# Side-chain swaps in a minibinder against nucleoid-associated protein ENJ02_08115

The target was nucleoid-associated protein ENJ02_08115, from Chloroflexota.

Target sequence: MAKKRGFRRAGGGLPGGQGGMMQQLQRLQAQLAEAQQKLEEETVEATAGGGAVKVVMTGGQKCVSVEIDPALLEDADVEMLQDLVLAAVNQALDATRALAEERLGPLAGGLPF

Starting binder sequence: DLLSAEERRRRMDRVIDIYARELGRSREEVAARMDYFAGLFEEASGDPDPDRPANQWLLLMEANVAYRRRKRAQ

The predicted pose of the binder on its target:
């Protein structure tokens, strides 16, 4: 009787060969898709000027709202308002990146690099 | 998808550099393993547009690098 190795080599590999790793990568793709969908639904907030400007974004980096304290409009010039909005937007973007890293970062941790 | 193949290669090169340093391995060894897993990831996707799984792979690897750096800093 010929050993299994000769005829069935391509189809008879052990779990963890290319076929087993393929299934693991398919699971990884499903996990990525799910995590990306959840990121589109989650929000982060950032503020500037002690809370005078508040920006809310999704984890997918879609801006959902901008809130400006009316008191700021009475006391600040346009340049100060622009600076606070810029700061809040950039901080919100940083928060979305951090959220994505927390949700996506662990997913590939099982791969043997 | 507006990410060019050239920009994807540049960003993946940075990922490879970081992994090589953190794992104490040569860049060539890390690059070969990255190519192997990226190829499997693309094949597993079955997507007729190879840019989509390639962009997803870059996203995963960049997120993993950033996550590992954050954990190390804690």
């Amino acid at each position: 009787m010929a050993k299994k190795r000769g005829f069935r080599r391509a189809g008879g590999g052990l779990p963890g060969g290319q076929g087993g790793m393929m299934q693991q990568l398919q699971r990884l793709q499903a996990q990525l898709a799910e995590a990306q969908q959840k990121l589109e639904e989650e929000t982060v907030e950032a503020t500037a000027g002690g809370g005078a400007v508040k920006v809310v974004m999704t984890g997918g980096q879609k801006c959902v709202s901008v809130e400006i304290d009316p008191a700021l409009l009475e006391d600040a010039d346009v340049e100060m308002l622009q600076d606070l909005v810029l700061a809040a937007v950039n901080q919100a973007l940083d928060a979305t990146r951090a959220l994505a890293e927390e949700r996506l970062g662990p997913l590939a941790g099982g791969l043997p690099f | 998808d507006l990410l060019s193949a050239e920009e994807r290669r540049r960003r993946m090169d940075r990922v490879i550099d970081i992994y090589a340093r953190e794992l104490g391995r040569s860049r060539e060894e890390v690059a070969a393993r990255m190519d192997y897993f990226a190829g499997l990831f693309e094949e597993a996707s079955g997507d007729p547009d190879p840019d989509r799984p390639a962009n997803q792979w870059l996203l995963l690897m960049e997120a993993n690098v950033a996550y590992r750096r954050r954990k190390r800093a804690q």

All structures and binding effects described here were computed by prediction, and none was measured in a laboratory.

## 1. p.Trp57Met

With p.Trp57Met, predicted binding was weaker. In binder helix 3, tryptophan had rested against target Leu111 and Phe113, whereas methionine only grazed Phe113. Binder Leu40 and Phe41 also lost contact with target Met21 and Leu25, respectively. A thin, flexible chain probably could not replace the broad ring.

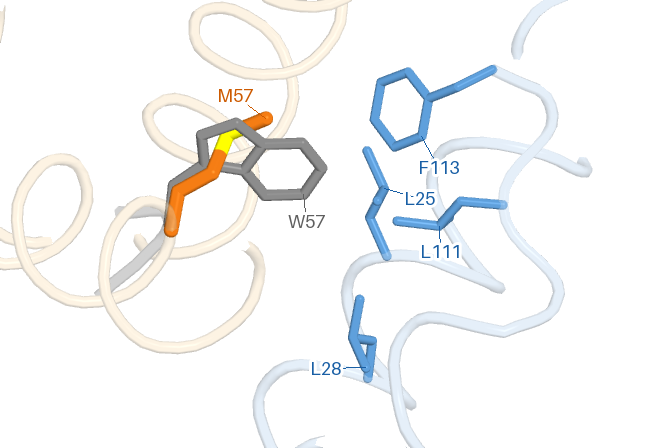
The p.Trp57Met swap near target Leu111 and Phe113, with the old side chain gray, the new one orange and target residues blue. Only one of the repeated predictions is pictured each time, with dashes for its possible hydrogen bonds; the description keeps to bonds found in a majority of the models.

## 2. p.Ala44Asp/p.Trp57Tyr

The modelled interaction got much weaker with p.Ala44Asp/p.Trp57Tyr, and the binder could not be placed reliably. Ala44, in binder helix 2, had met target Leu25 and Gln26. Burying a charge there may have been costly, as may shrinking the ring beside target Leu111 and Phe113.

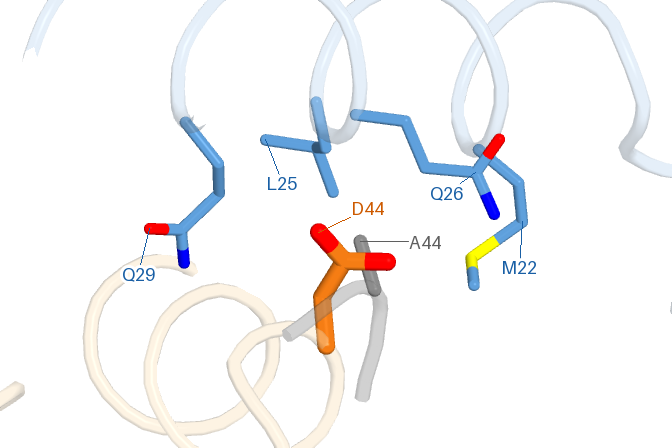
The p.Ala44Asp swap beside target Met22, Leu25, Gln26 and Gln29.

## 3. p.Gln56Trp/p.Met61Arg

Predicted binding was far weaker for p.Gln56Trp/p.Met61Arg, which had no trustworthy bound arrangement. In binder helix 3, Gln56 had touched target Leu32, and Met61 had touched target Phe113. Added bulk or a charge in a nonpolar patch could have been responsible.

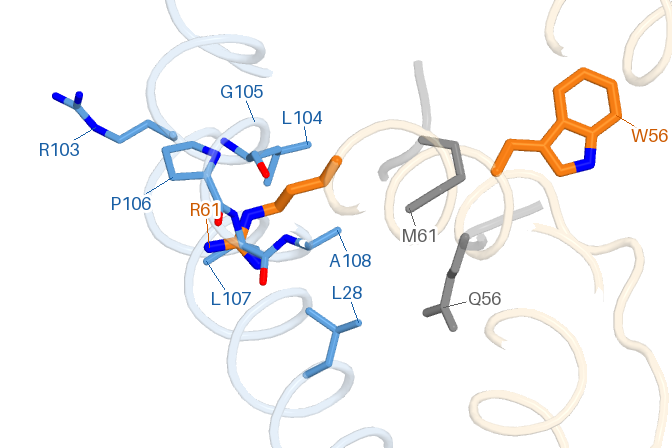
The p.Gln56Trp/p.Met61Arg mutant laid onto the parent's pose, with target Leu28, Leu104 and Leu107.

## 4. p.Leu23Gly

The p.Leu23Gly swap left predicted binding essentially unchanged. Binder helix 1 gave up its leucine contact with target Phe113, suggesting that this contact was dispensable. Binder Asn64 drew against target Gly105, while binder Leu60 lost target Leu107. The parent sequence stayed as it was.

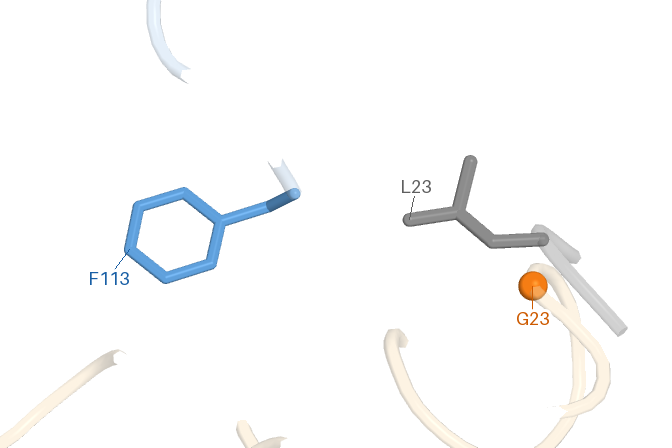
The p.Leu23Gly swap near target Phe113.

## 5. p.Phe37Leu/p.Leu60Tyr

For p.Phe37Leu/p.Leu60Tyr, the modelled interaction got weaker. Leu37, in binder helix 2, kept target Met21 and Phe113 but lost Pro112. Tyr60, in helix 3, kept target Leu28, Leu32 and Leu107, added Leu111 and hydrogen-bonded to the Leu107 backbone. However, binder Arg25 and Phe41 lost their hydrogen bonds to target Phe113 and Gln29, so local gains may have disturbed the wider fit.

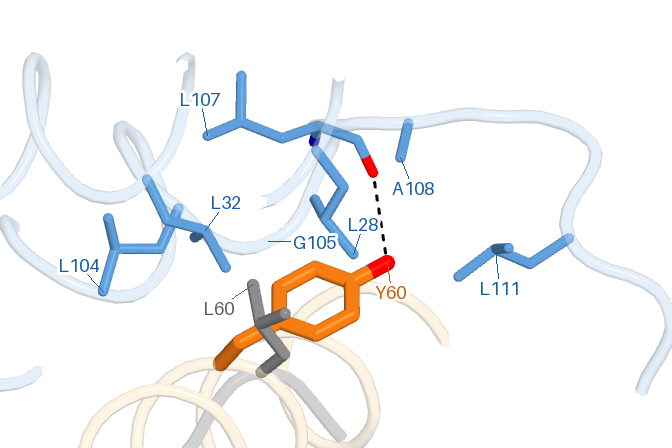
The p.Leu60Tyr swap among target Leu28, Leu32, Leu107 and Leu111.

## 6. p.Ala63Asn

Predicted binding was stronger with p.Ala63Asn. Alanine in binder helix 3 had reached only target Leu104. Asparagine kept that contact, extended to target Glu101 and hydrogen-bonded to its backbone. A small, neutral amide seemed to suit this border between nonpolar and polar surfaces, although the bond did not persist in later models. This mutant became the parent sequence.

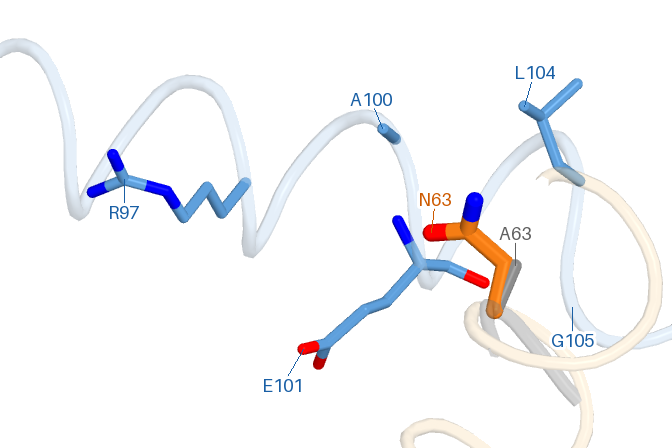
The p.Ala63Asn swap beside target Glu101 and Leu104.

## 7. p.Leu23Glu/p.Phe41Tyr

The modelled interaction got stronger with p.Leu23Glu/p.Phe41Tyr. Binder Glu23 gave up target Phe113. Tyr41, in binder helix 2, lost target Leu25 but kept Leu28, Gln29 and the bond from its own backbone to Gln29. Nearby, binder Ala44 exchanged target Gln26 for Met22. These contacts did not explain the gain, and neither swap was tested alone. Both joined Asn63 in the parent sequence.

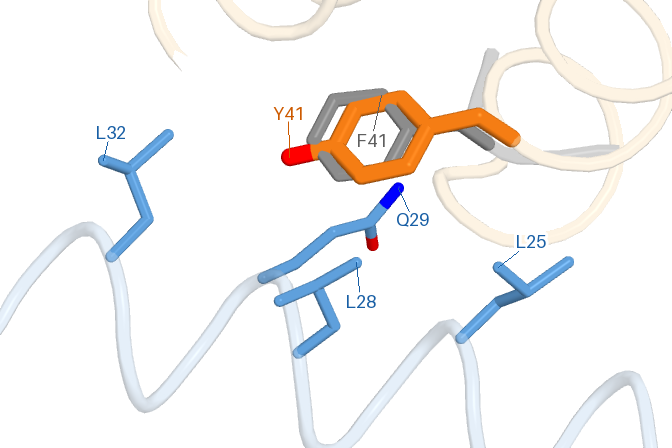
The p.Phe41Tyr swap beside target Leu25, Leu28, Gln29 and Leu32.

## 8. p.Leu40Lys

Predicted binding hardly moved with p.Leu40Lys. Leucine in binder helix 2 had touched target Leu25; lysine instead lay along target Met21 and hydrogen-bonded to Gln18. Binder Tyr36 also reached Met21. The exchange apparently broke even, and it was not kept.

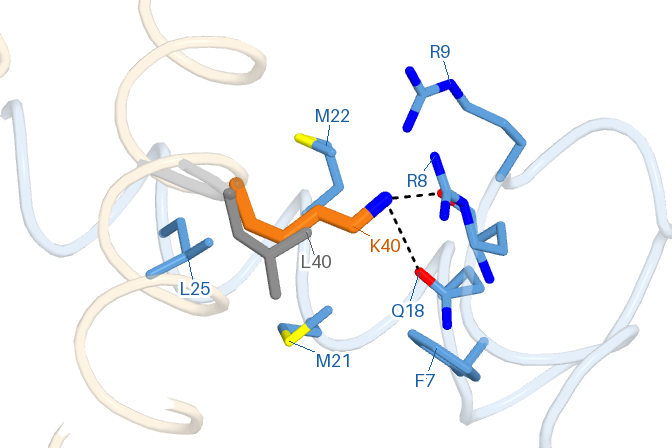
The p.Leu40Lys swap near target Gln18, Met21 and Leu25.

## 9. p.Ala44His

The p.Ala44His mutant had weaker predicted binding. Binder Ala44 had nestled against target Met22 and Leu25, but histidine kept only Met22, which neighboring binder Glu43 lost. The ring was probably too large for such closely set helices.

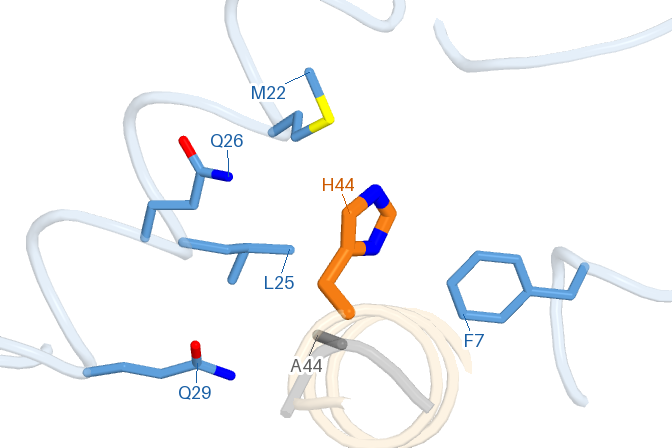
The p.Ala44His swap facing target Met22, Leu25 and Gln26.

## 10. p.Leu40Lys/p.Asn64Ser

With p.Leu40Lys/p.Asn64Ser, the modelled interaction stayed about level. Binder Lys40 again left target Leu25 for Gln18 and Met21. In helix 3, Ser64 merely brushed target Gly105, whose backbone had hydrogen-bonded to asparagine. Since Lys40 alone had made little difference, that bond appeared expendable. Neither swap was retained.

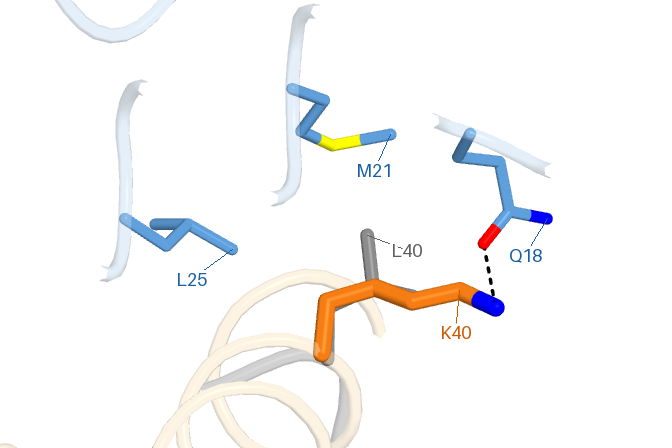
The p.Leu40Lys swap with target Gln18, Met21 and Leu25.

## 11. p.Arg25His/p.Gln56Lys

Predicted binding became much weaker with p.Arg25His/p.Gln56Lys. Arg25, in a binder loop, had hydrogen-bonded to the backbone of target Phe113, and binder Gln56 had touched target Leu32. Neither replacement held a lasting contact, and binder Arg33 lost its bond to the target Pro112 backbone. Histidine may have been too short, or lysine ill-suited to a leucine neighbor.

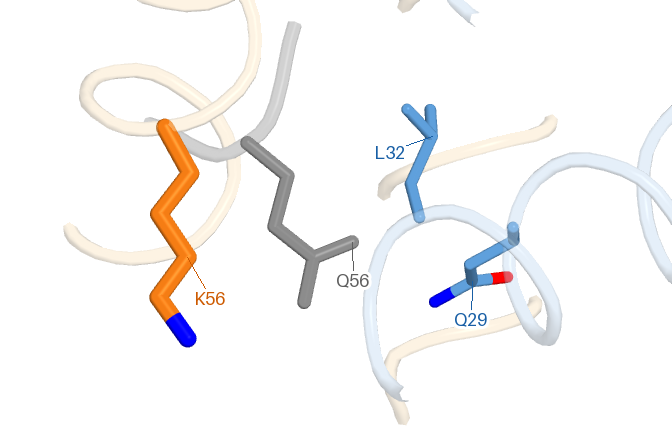
The p.Gln56Lys swap near target Gln29 and Leu32.

## 12. p.Tyr41Val/p.Ala44Pro

The p.Tyr41Val/p.Ala44Pro mutant was predicted to bind far more weakly, and its placement was uncertain. Valine removed the ring that had met target Leu28 and Gln29. Proline, which lacks a backbone NH, may have distorted binder helix 2 opposite target Met22 and Leu25.

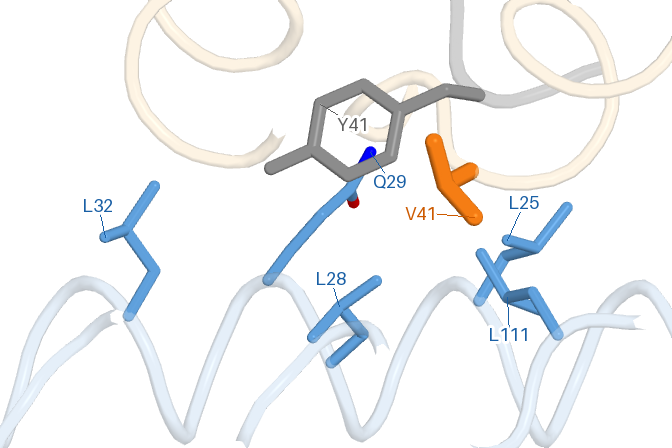
The p.Tyr41Val swap, overlaid on the parent's pose, near target Leu28 and Gln29.

## 13. p.Phe37Arg/p.Asn63Asp

The modelled interaction got far weaker with p.Phe37Arg/p.Asn63Asp, and no dependable complex emerged. Binder Phe37 had rested on target Pro112 and Phe113, and binder Asn63 on target Leu104. Both swaps brought charge to nonpolar contacts, and aspartate might also have repelled target Glu101.

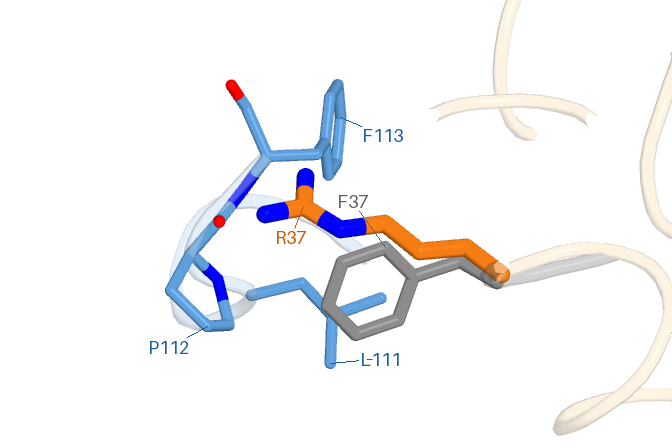
The p.Phe37Arg swap, overlaid on the parent's pose, beside target Leu111, Pro112 and Phe113.

## 14. p.Leu59Met/p.Leu60Ile

Predicted binding was about the same for p.Leu59Met/p.Leu60Ile. In binder helix 3, Met59 preserved the contacts with target Gln36 and Leu104. Ile60 kept target Leu28 and Leu32 and traded Leu107 for Ala108. Similarly sized nonpolar chains seemed acceptable here, but the parent sequence stood.

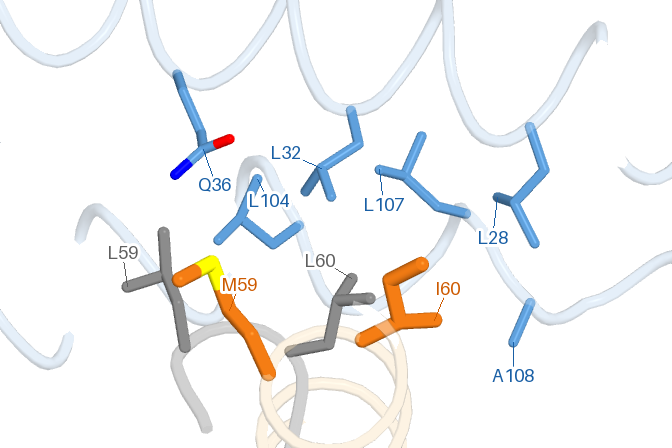
The p.Leu59Met/p.Leu60Ile swaps among target Leu28, Leu32, Gln36, Leu104 and Ala108.

## 15. p.Lys71Met

The p.Lys71Met swap made little difference to predicted binding and was not kept. Lysine, late in binder helix 3, had only skimmed target Glu102, and methionine found no regular partner. The charge apparently contributed little.

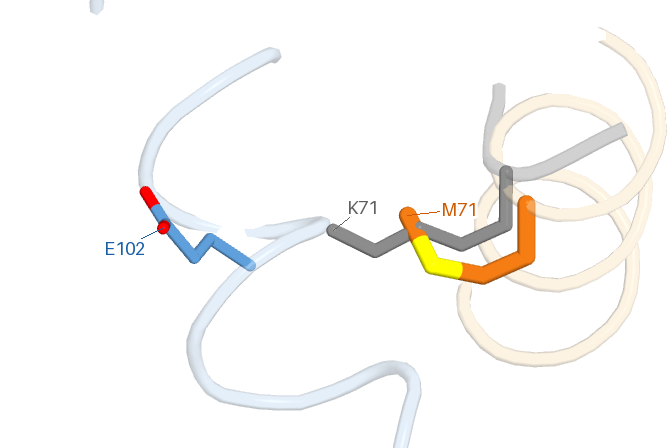
The p.Lys71Met swap near target Glu102.

## 16. p.Lys71Arg

With p.Lys71Arg, the modelled interaction was essentially unaltered, so the parent sequence remained. Arginine turned the binder's glancing contact with target Glu102 into a salt bridge. Such pairs at an interface's edge compete with water, which may explain the lack of benefit.

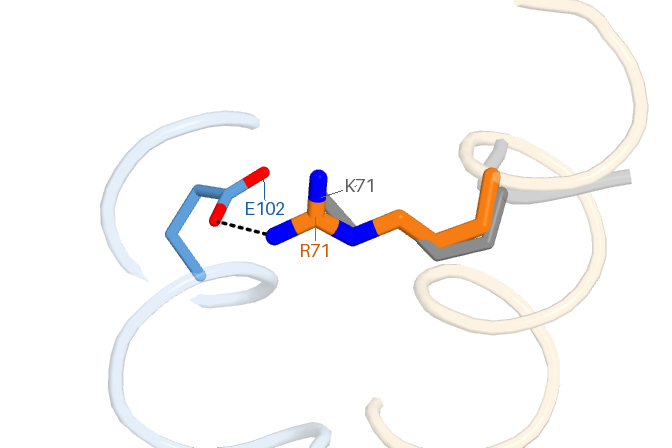
The p.Lys71Arg swap near target Glu102.

## 17. p.Arg25Met/p.Asn64Asp

Predicted binding was much weaker for p.Arg25Met/p.Asn64Asp, with no credible docked structure. Binder Arg25 and Asn64 had bonded to the backbones of target Phe113 and Gly105, and neither new side chain could normally donate a hydrogen bond. Serine had been tolerated at 64, so the loss of arginine or the new negative charge seemed likelier causes than the missing Gly105 bond alone.

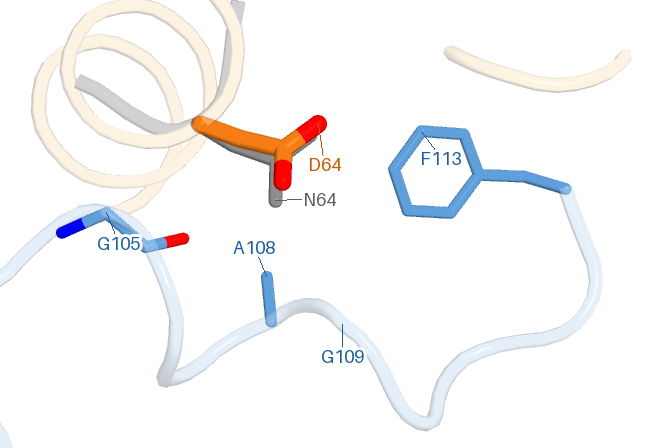
The p.Asn64Asp swap, overlaid on the parent's pose, near target Gly105, Ala108 and Gly109.

## 18. p.Tyr41Leu/p.Glu43Asn

The modelled interaction got much weaker with p.Tyr41Leu/p.Glu43Asn. Binder Leu41 still touched target Gln29 but lost the backbone hydrogen bond and target Leu28. Asn43 scarcely reached target Met22, which glutamate had lain against, and binder Leu60 shifted off target Leu32. Either shortened side chain could have loosened helix 2.

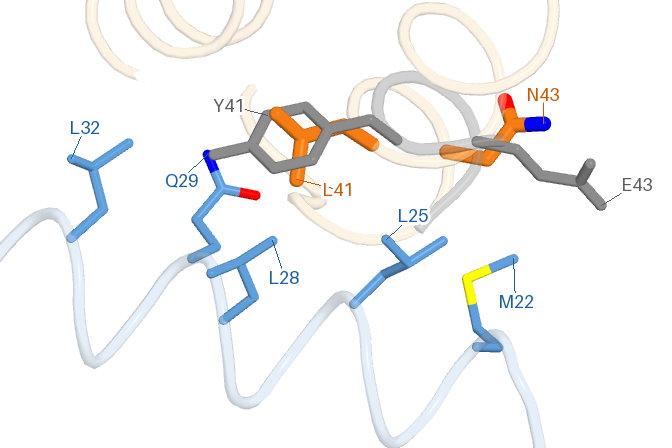
The p.Tyr41Leu/p.Glu43Asn swaps facing target Met22, Leu28, Gln29 and Leu32.

## What the predictions favored

The best design was mutant 7, carrying p.Leu23Glu/p.Phe41Tyr/p.Ala63Asn. Its complex was confidently modelled, with stronger predicted binding than the starting design.

Final binder sequence: DLLSAEERRRRMDRVIDIYAREEGRSREEVAARMDYFAGLYEEASGDPDPDRPANQWLLLMENNVAYRRRKRAQ

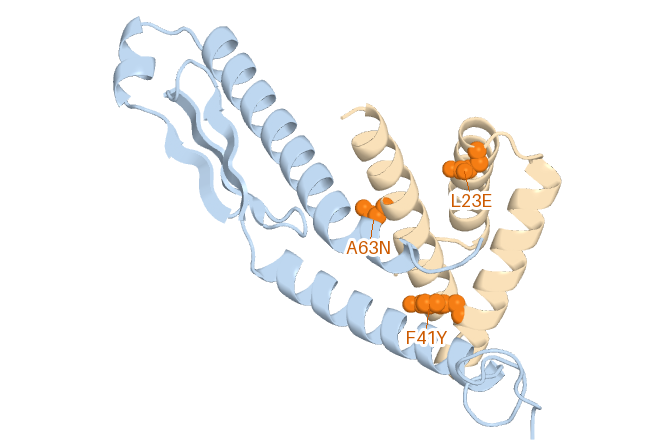
The final complex, with the target pale blue, the binder pale orange and side chains differing from the start shown as orange spheres.

The interface was largely nonpolar. Binder Tyr19, Met34, Phe37, Trp57 and Met61 gathered around the target's Leu111–Phe113 tail, while Arg25 and Arg33 bonded to its backbone. Binder Tyr41, Ala44, Leu59 and Leu60 covered the target's helical surface, including Met22, Leu25, Leu28, Leu32, Leu104 and Leu107.

Single swaps gave the clearest guidance: the predictions favored tryptophan over methionine at binder position 57, alanine over histidine at 44 and asparagine over alanine at 63. Combined swaps suggested, less firmly, keeping aromatic rings at 37 and 41, arginine at 25, glutamine at 56 and medium-sized nonpolar chains at 59 and 60. Positions 23, 40 and 71 tolerated change, and 64 accepted serine.

The models argued for avoiding smaller replacements for the central aromatic rings, bulk or proline at 44, and new charges at 37, 44, 56, 61, 63 or 64, although those charges and the proline were tested only alongside other swaps.